# Designing a Minibinder Against a GGDEF Domain-Containing Protein

The target is a GGDEF domain-containing protein from Halomonas; the sequence shown may be only one domain of it.

Target sequence: MGNRSALHQDVAAYSGRSIGLILVDIDFFKQYNDALGHPEGDRLLRLLANLLGDALGAEATLYRLGGDEFAALLPCPTDQALTQYCEALQVELEAAQFSHPAHPDNKDVTLSIGGARFVADANSFAMAYEAADKALYQVKTAGRDGWQVTASA

Starting minibinder sequence: MTEEEAREAVQIGVLLHRIYLRYPVHGLEASAEIFLRHAEAVDDVRRIVEAYANDPGVDPRDRRIFRRLANFFARLRENYLRLYREALRR

Structure prediction before any mutation:
């Protein structure tokens, strides 16, 4: 799984194409680690990486941006396709029913997801990232456990 | 339905969701009849998962998943019907 540098570099390979950027945060991951320990936190990260791959498919490239943060780049010809991929993540996650004993809302593991669709070029990634990050922030502010997408940059 | 049967139905529904998401017909050159057949097939799936979504004997977590699947297949049916009507005008 690539890192932030790989994410930035890989956008160039899509130049001229319509792509989606999906940012994913694990809700209350600190509380998960505090309750279960870091080895179980690492296991959850591996389970979620597999879930992202299964839900988004072989054309998606996955990245780990931080301790509890993932990203995906994938071909995305329409805004509807982006919302369908975000909904697919939600469906797959809910079906997996990964336990979170310390979730403040007494739920299984939940994610906050923000997405943006853009035409890849030399200058478009930074605006697309900021748009996806804003969508992600809005999900967190609205109560987590969900997704939002923002209009293409 | 048993808890095991509900979980199996969830997994089958999730698999169908992946297949239709990854292999959409809407971008292909298909006959009007193919679009109509797909609209009917996904509506059959929608009816089944919606019945599970409304079944109080099914675990609430699984009912939420069935509701999401029902919504997806309802929208997919509408898309196939639109493509069917467009193909009839060609």
């Amino acid at each position: 799984m690539g890192n932030r540098s790989a994410l930035h570099q890989d956008v160039a390979a899509y130049s001229g194409r319509s792509i989606g950027l999906i940012l994913v945060d694990i809700d209350f991951f600190k509380q998960y680690n505090d309750a279960l320990g870091h080895p179980e936190g690492d296991r959850l990260l591996r389970l979620l990486a597999n879930l992202l791959g299964d839900a988004l498919g072989a054309e998606a490239t996955l990245y780990r941006l931080g301790g509890d943060e993932f990203a995906a780049l994938l071909p995305c010809p329409t805004d509807q396709a982006l919302t369908q991929y975000c909904e697919a993540l939600q469906v797959e996650l809910e079906a997996a029913q990964f336990s979170h004993p310390a979730h403040p809302d007494n739920k299984d593991v939940t994610l906050s997801i923000g997405g943006a669709r853009f035409v890849a070029d030399a200058n478009s990634f930074a605006m697309a990232y900021e748009a996806a990050d804003k969508a992600l922030y809005q999900v967190k502010t609205a109560g987590r456990d969900g997704w939002q997408v923002t209009a293409s940059a | 339905m048993t808890e095991e049967e509900a979980r199996e139905a969830v997994q089958i529904g999730v698999l169908l969701h992946r297949i239709y998401l990854r292999y959409p017909v809407h971008g292909l050159e298909a006959s009007a009849e193919i679009f109509l057949r797909h609209a009917e097939a996904v509506d059959d799936v929608r009816r089944i998962v919606e019945a599970y979504a409304n079944d109080p004997g099914v675990d609430p977590r699984d009912r939420r998943i069935f509701r999401r699947l029902a919504n997806f297949f309802a929208r997919l049916r509408e898309n196939y019907l639109r493509l069917y009507r467009e193909a009839l005008r060609r």

Every structure and every outcome below is computed by a model; none has been measured in a lab.

## Along the binder's first helix: positions 18 and 21

Q: What happens when the binder's arginine 18, on helix 1, is changed to proline?

A: The variant strongly underperforms in silico, so the starting design stays the incumbent. Arg18 forms a salt bridge with the target's Glu92. With proline, the model no longer places the binder confidently, so there are no new contacts to trust. Proline removes the positive charge and also fits poorly inside a helix; this edit alone cannot separate the two effects.

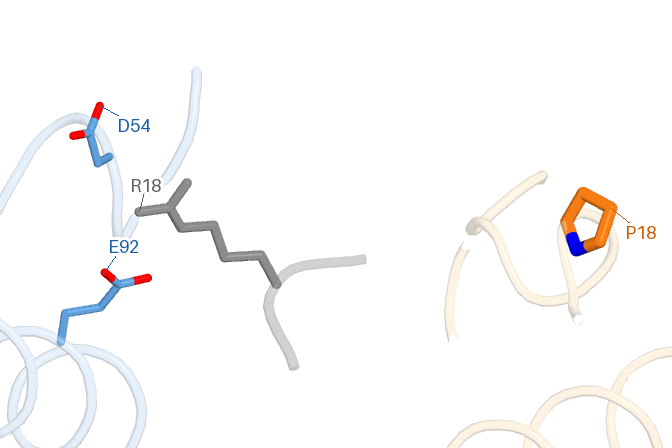
Arginine 18 to proline, laid onto the earlier pose, near target Asp54 and Glu92 (old side chain gray, new one orange, target residues blue). Here and below, any dashes link polar atoms that lie close in one sampled model; the discussion ignores those that don't recur across predictions.

Q: One turn further along helix 1, what does leucine 21 to isoleucine do?

A: It is predicted to leave binding about the same, and the incumbent is kept. Leu21 packs against the target's Gln84 and Tyr85, and Ile21 does likewise. The two side chains are similar in size and equally greasy, which probably explains why the swap matters so little.

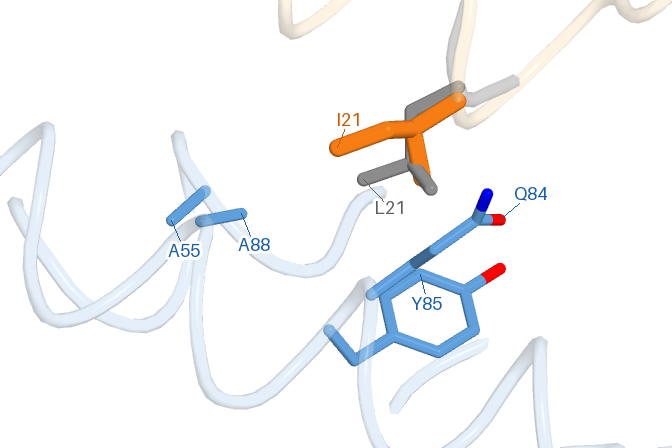
Leucine 21 to isoleucine, with target Ala55, Gln84, Tyr85 and Ala88.

## Two polar contacts: positions 62 and 22

Q: What if aspartate 62, on the binder's helix 3, becomes phenylalanine?

A: This variant is predicted to weaken binding, and the incumbent stands. Asp62 hydrogen-bonds to the target's Gln97; Phe62 only packs against it. The binder's Arg7 also loses its hydrogen bond to the backbone of target Ala95, and both Arg7 and Arg61 stop packing on Gln97. A likely reason is that phenylalanine's side chain cannot hydrogen-bond to a polar partner as aspartate's does.

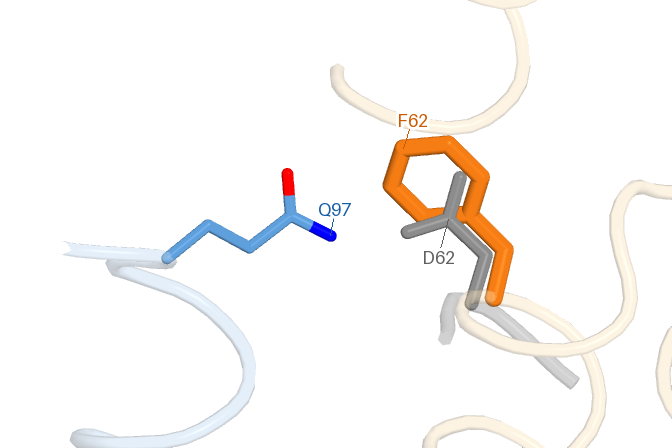
Aspartate 62 to phenylalanine, beside target Gln97.

Q: Back on helix 1, how does arginine 22 to aspartate fare?

A: It is expected to hurt binding badly, so the incumbent does not change. The side chain of Arg22 hydrogen-bonds to the backbone of the target's Asp54, while Asp22 has no steady contact with the target. The whole binder shifts: Arg18 now pairs with Asp54, but His17 leaves Ala88 and Val91. Putting a negative charge near the target's own Asp54 may well cause repulsion.

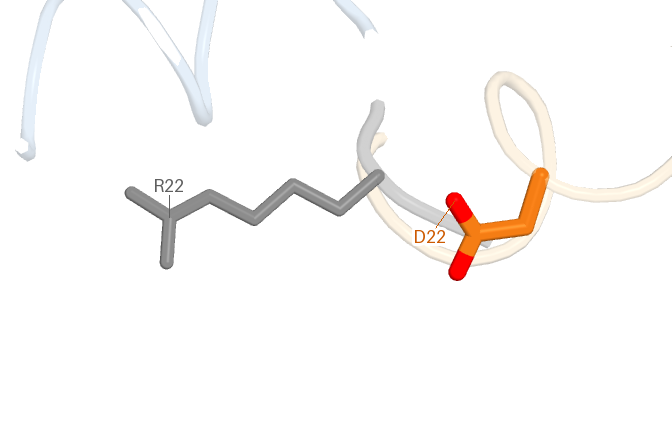
Arginine 22 to aspartate, with the old binder laid onto the new pose; no target residue lies close enough to be drawn.

## The middle of helix 3: positions 68 and 65

Q: What does arginine 68 to methionine, on helix 3, do?

A: The variant falls far behind the incumbent in silico and is set aside. Arg68 makes salt bridges with the target's Glu87 and Glu94 and packs on Gln90, Val91 and Glu94. Met68 keeps all of that packing but loses both salt bridges. The binder's Arg75 picks up Glu87, yet Asp62 lets go of Gln97. The likeliest cost is the lost charge pairing, since the packing survives.

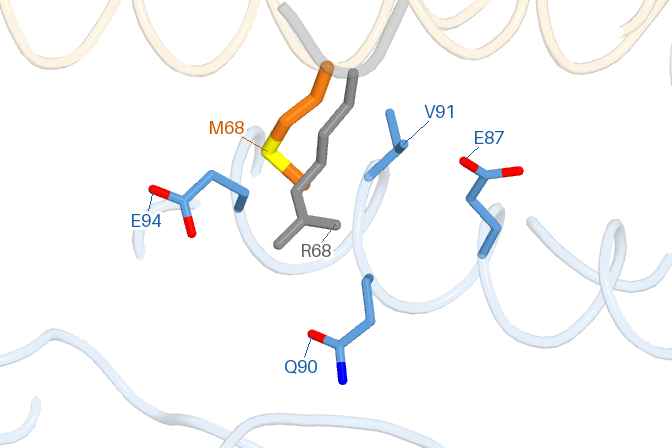
Arginine 68 to methionine, with target Glu87, Gln90, Val91 and Glu94.

Q: What about isoleucine 65 to tyrosine, one turn earlier on helix 3?

A: Binding is predicted to weaken greatly, and the incumbent remains. Ile65 packs on the target's Glu94 and Ala95. For the tyrosine variant the model offers no placement it trusts. Tyrosine is much larger than isoleucine, so crowding is a plausible cause, though no reliable pose exists to confirm it.

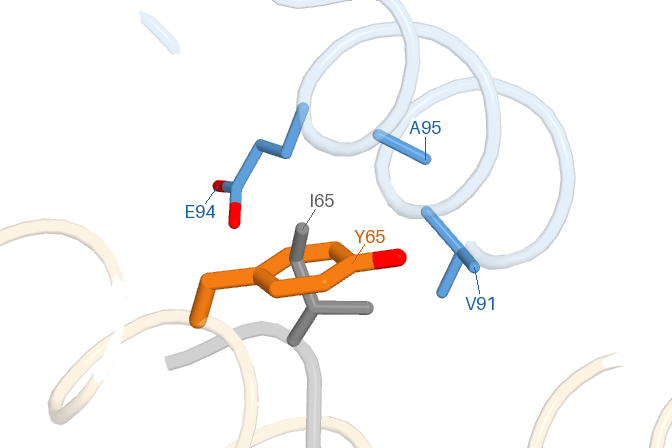
Isoleucine 65 to tyrosine, laid onto the earlier pose, with target Val91, Glu94 and Ala95.

## Between the two helices: positions 14, 64 and 61

Q: Can valine 14, on helix 1, be changed to methionine?

A: The edit is expected to hurt substantially, and the incumbent holds its place. Val14 packs on the target's Glu92; Met14 reaches Val91 and Ala95 as well. Elsewhere, though, Arg7 loses both its hydrogen bond to the backbone of target Ala95 and its packing on Gln97, and Asp62 loses its hydrogen bond to Gln97. The longer side chain may gain its own contacts at its neighbors' expense.

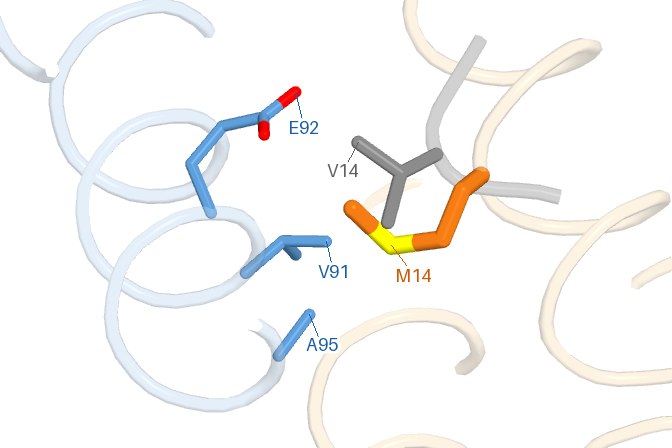
Valine 14 to methionine, with target Val91, Glu92 and Ala95.

Q: What does arginine 64 to serine, on helix 3, change?

A: It underperforms the incumbent in silico and is not adopted. Arg64 sits at the fringe, only grazing the target's Glu94, and Ser64 has no steady contact at all. Some packing also disappears nearby: Leu21 from Tyr85, Arg61 from Gln97 and Arg68 from Gln90. Losing a positive charge close to an acidic residue may contribute.

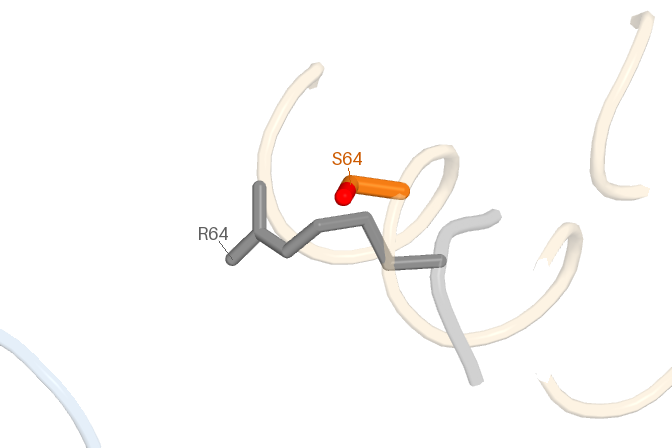
Arginine 64 to serine, with the old binder laid onto the new pose; no target residue lies close enough to be drawn.

Q: And arginine 61 to isoleucine, near the start of helix 3?

A: This is predicted to weaken binding severely, so the incumbent stays. Arg61 packs on the target's Gln97 and forms a salt bridge with Asp108. The isoleucine variant has no pose the model is sure of. Isoleucine carries no charge to pair with Asp108, which is the simplest explanation.

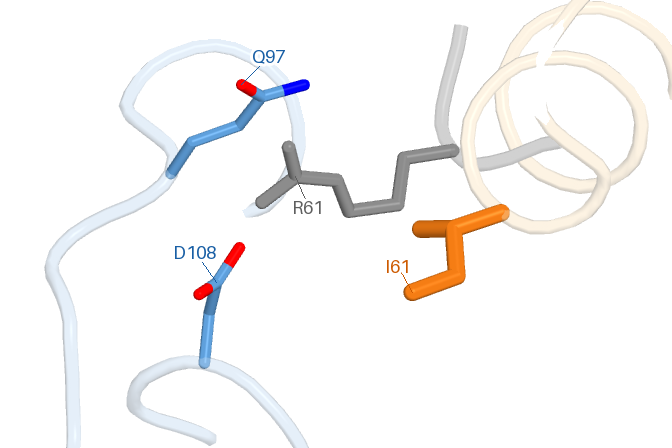
Arginine 61 to isoleucine, laid onto the earlier pose, with target Gln97 and Asp108.

## Positions 18 and 68 again

Q: If arginine 18 becomes alanine instead of proline, what follows?

A: The variant again does far worse than the incumbent in silico, and is dropped. The salt bridge with the target's Glu92 has nothing to replace it, and the model cannot settle on a pose. Alanine is comfortable in a helix, so losing the arginine side chain seems enough to do the damage, without any help from proline's effect on the backbone.

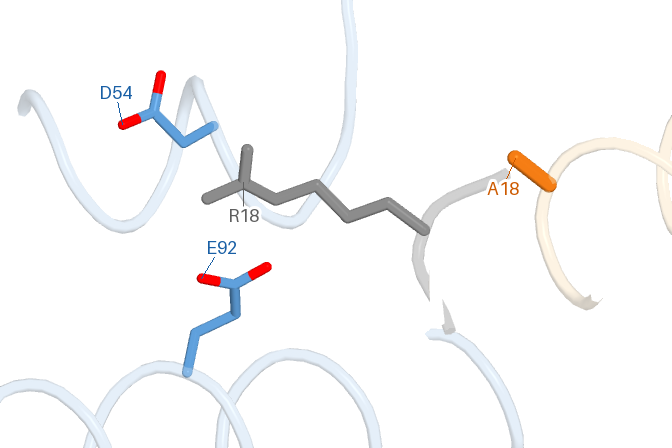
Arginine 18 to alanine, laid onto the earlier pose, with target Asp54 and Glu92.

Q: Does arginine 68 to lysine, which keeps the positive charge, behave differently from methionine?

A: No: it too is expected to hurt badly, and the incumbent is unchanged. Arg68 pairs with the target's Glu87 and Glu94, but the lysine variant yields no trustworthy pose. Charge alone therefore appears insufficient here. Arginine's larger head group can form more hydrogen bonds than lysine's, which may be what two glutamates call for.

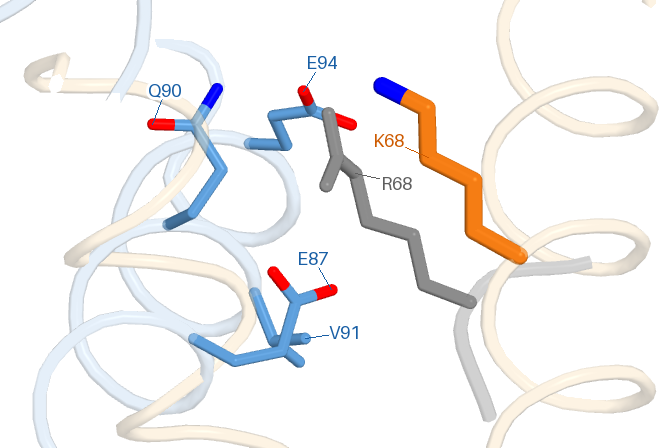
Arginine 68 to lysine, laid onto the earlier pose, with target Glu87, Gln90, Val91 and Glu94.

## The far end of helix 3, and position 22 again

Q: What does asparagine 79 to threonine do, near the end of helix 3?

A: It greatly underperforms in silico, leaving the incumbent in place. Asn79 makes only marginal contact with the target's Gln80, and Thr79 makes none that lasts. The binder shifts, bringing Leu69 and Phe72 onto Val91, while Arg7 loses Ala95 and Gln97 and His17 loses Val91. So small a local change does not explain so large a drop.

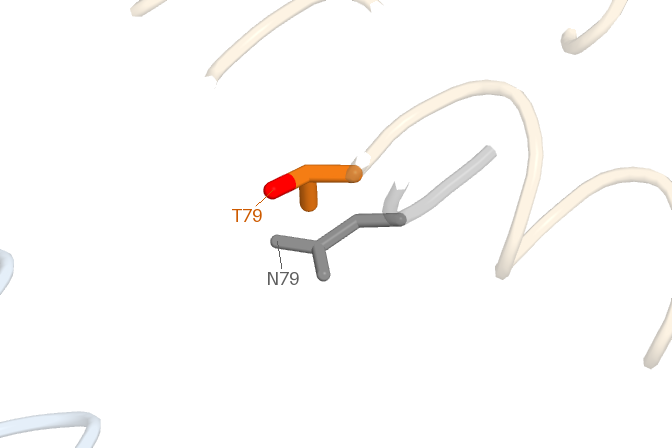
Asparagine 79 to threonine, with the old binder laid onto the new pose; no target residue lies close enough to be drawn.

Q: How does arginine 22 to glutamate, a longer acid than aspartate, compare?

A: It is predicted to weaken binding, and the incumbent is retained. As with aspartate, the hydrogen bond to the backbone of target Asp54 is gone, nothing steady replaces it, and the pose shifts. Arg7 now hydrogen-bonds to Gln97 but loses the backbone of Ala95. Both acids fit the idea that negative charge is unwelcome near Asp54.

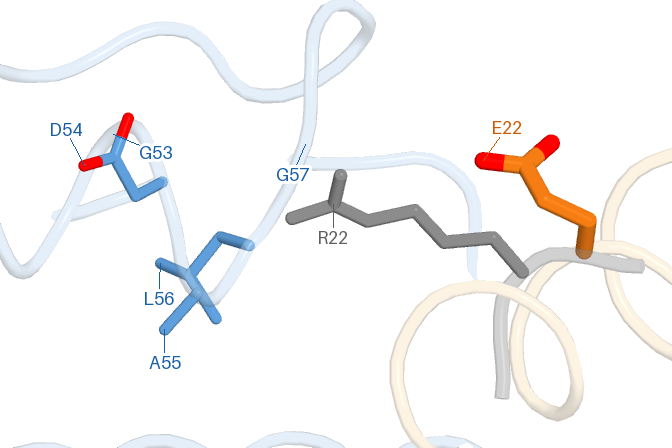
Arginine 22 to glutamate, with target Gly53, Asp54, Ala55, Leu56 and Gly57.

## The face of helix 1: positions 17 and 11

Q: What if histidine 17 becomes phenylalanine?

A: The variant underperforms the incumbent in silico and goes no further. His17 packs on the target's Ala88 and Val91, and Phe17 packs on the same pair. The contacts therefore do not account for the loss.

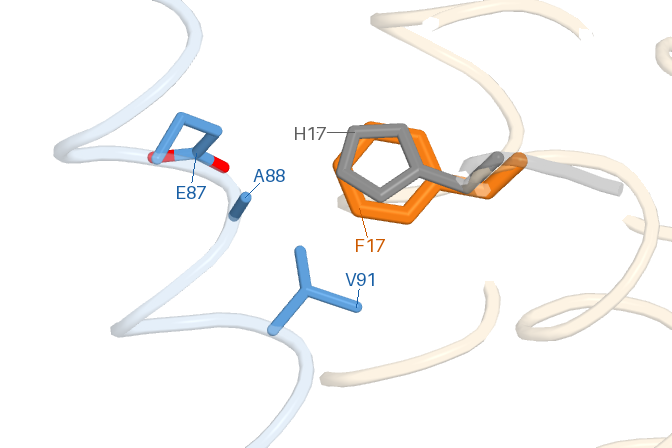
Histidine 17 to phenylalanine, with target Glu87, Ala88 and Val91.

Q: And glutamine 11 to valine, nearer the start of helix 1?

A: This one is expected to hurt strongly, so the incumbent survives. Gln11 merely brushes the target's Ala95, yet with Val11 the model loses confidence in the pose altogether. Nothing in the contacts explains so large an effect.

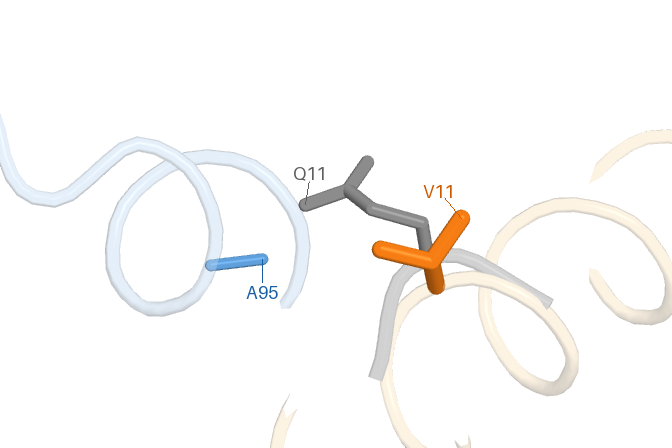
Glutamine 11 to valine, beside target Ala95.

## The end of helix 1: position 24

Q: What does proline 24 to phenylalanine do, toward the end of helix 1?

A: It far outperforms the incumbent in silico and takes its place. Pro24 has no steady contact with the target, whereas Phe24 packs on Gln80, Ala81 and Gln84. The binder resettles: His17 hydrogen-bonds to Gln84 and Val25 packs on Pro77, while Arg7 exchanges the backbone of Ala95 for a hydrogen bond to Gln97. A large aromatic side chain probably helps by covering surface that proline leaves untouched.

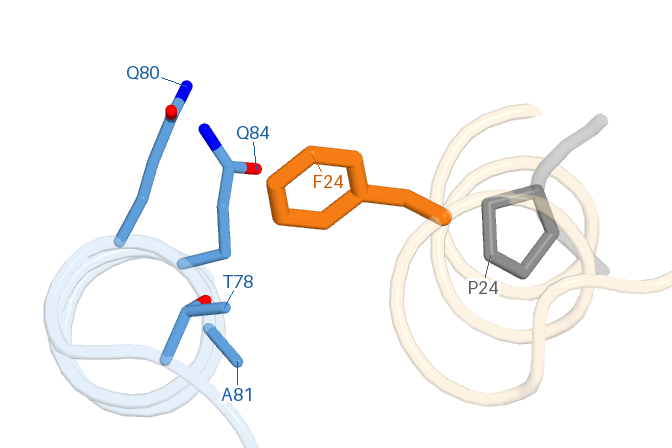
Proline 24 to phenylalanine, with target Thr78, Gln80, Ala81 and Gln84.

## Helix 3 in the new pose: positions 72 and 79

Q: With Phe24 in place, what does phenylalanine 72 to serine do?

A: It is predicted to strengthen binding plainly, and becomes the new incumbent, carrying both edits. Phe72 packs on the target's Glu87 and Val91; Ser72 instead hydrogen-bonds to Glu87. His17 now packs on Glu87 and Tyr20 on Gln84, though His17 gives up its hydrogen bond to Gln84. A small polar side chain may simply suit a charged glutamate better than a greasy ring.

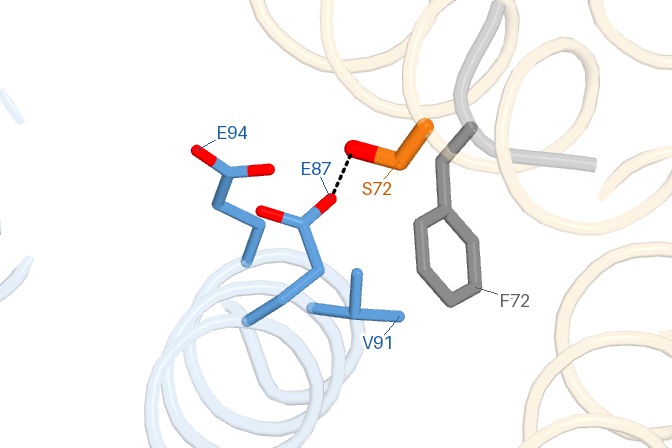
Phenylalanine 72 to serine, with target Glu87, Val91 and Glu94.

Q: On that incumbent, what does asparagine 79 to glutamine do?

A: The edit is expected to hurt, and the incumbent stays. Asn79 now hydrogen-bonds to the target's Gln84, and Gln79 does the same. Leu21 even regains Tyr85, and Arg61 gains a hydrogen bond to Asn106. The contacts give no reason for the decline.

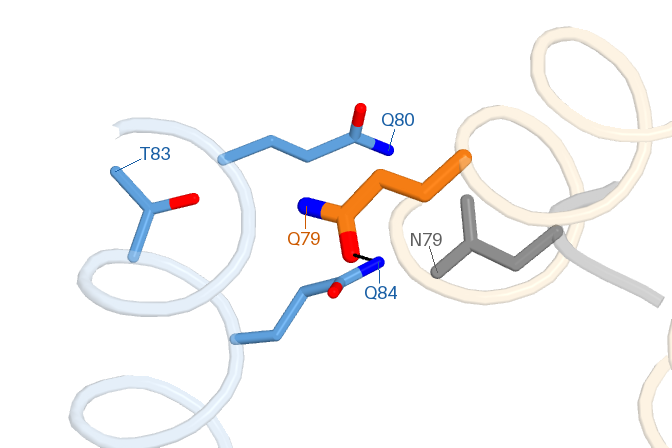
Asparagine 79 to glutamine, with target Gln80, Thr83 and Gln84.

## The final design

The best design overall carries phenylalanine 24 and serine 72. It far outperforms the starting design in silico, and its modelled interface is confident.

Final minibinder sequence: MTEEEAREAVQIGVLLHRIYLRYFVHGLEASAEIFLRHAEAVDDVRRIVEAYANDPGVDPRDRRIFRRLANSFARLRENYLRLYREALRR

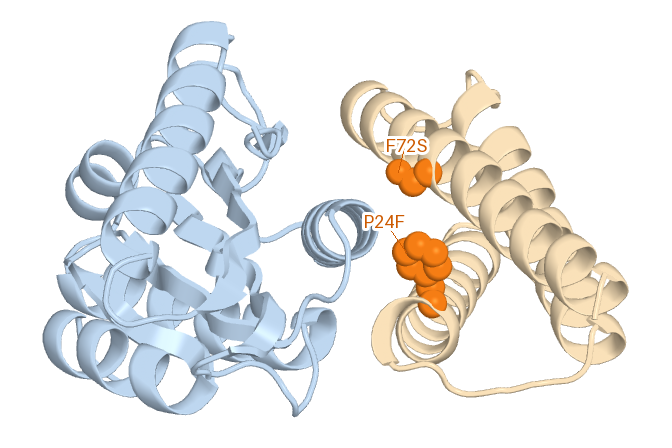
The whole final complex, target pale blue and binder pale orange, with the side chains that differ from the start, at positions 24 and 72, as orange spheres.

## What this target wants from a binder

The predictions favor arginines facing the target's acidic residues. Arg18 meets Glu92, Arg61 meets Asp108, and Arg68 meets Glu94 and, in the final pose, Asp145. Neutral replacements fare badly at all three positions, and lysine fails at 68 too. At position 22 the predictions speak against acids; neutral side chains are untested there.

Between these charges, the predictions favor greasy side chains of the right size. Position 21 accepts leucine or isoleucine, while valine 14 and isoleucine 65 are preferred to the larger methionine and tyrosine tried there. Position 24 is where bulk pays: phenylalanine covers Gln80, Ala81 and Gln84.

Small or polar groups suit other spots. Asp62 serves Gln97 better than phenylalanine does, and Ser72 serves Glu87 better than phenylalanine in the pose that Phe24 brings. His17, Gln11, Arg64 and Asn79 are also best left alone on these predictions, though the reasons are unclear or tentative. The broad advice is to keep the arginines, fill the gap near Ala81 with an aromatic ring, and avoid acids near Asp54.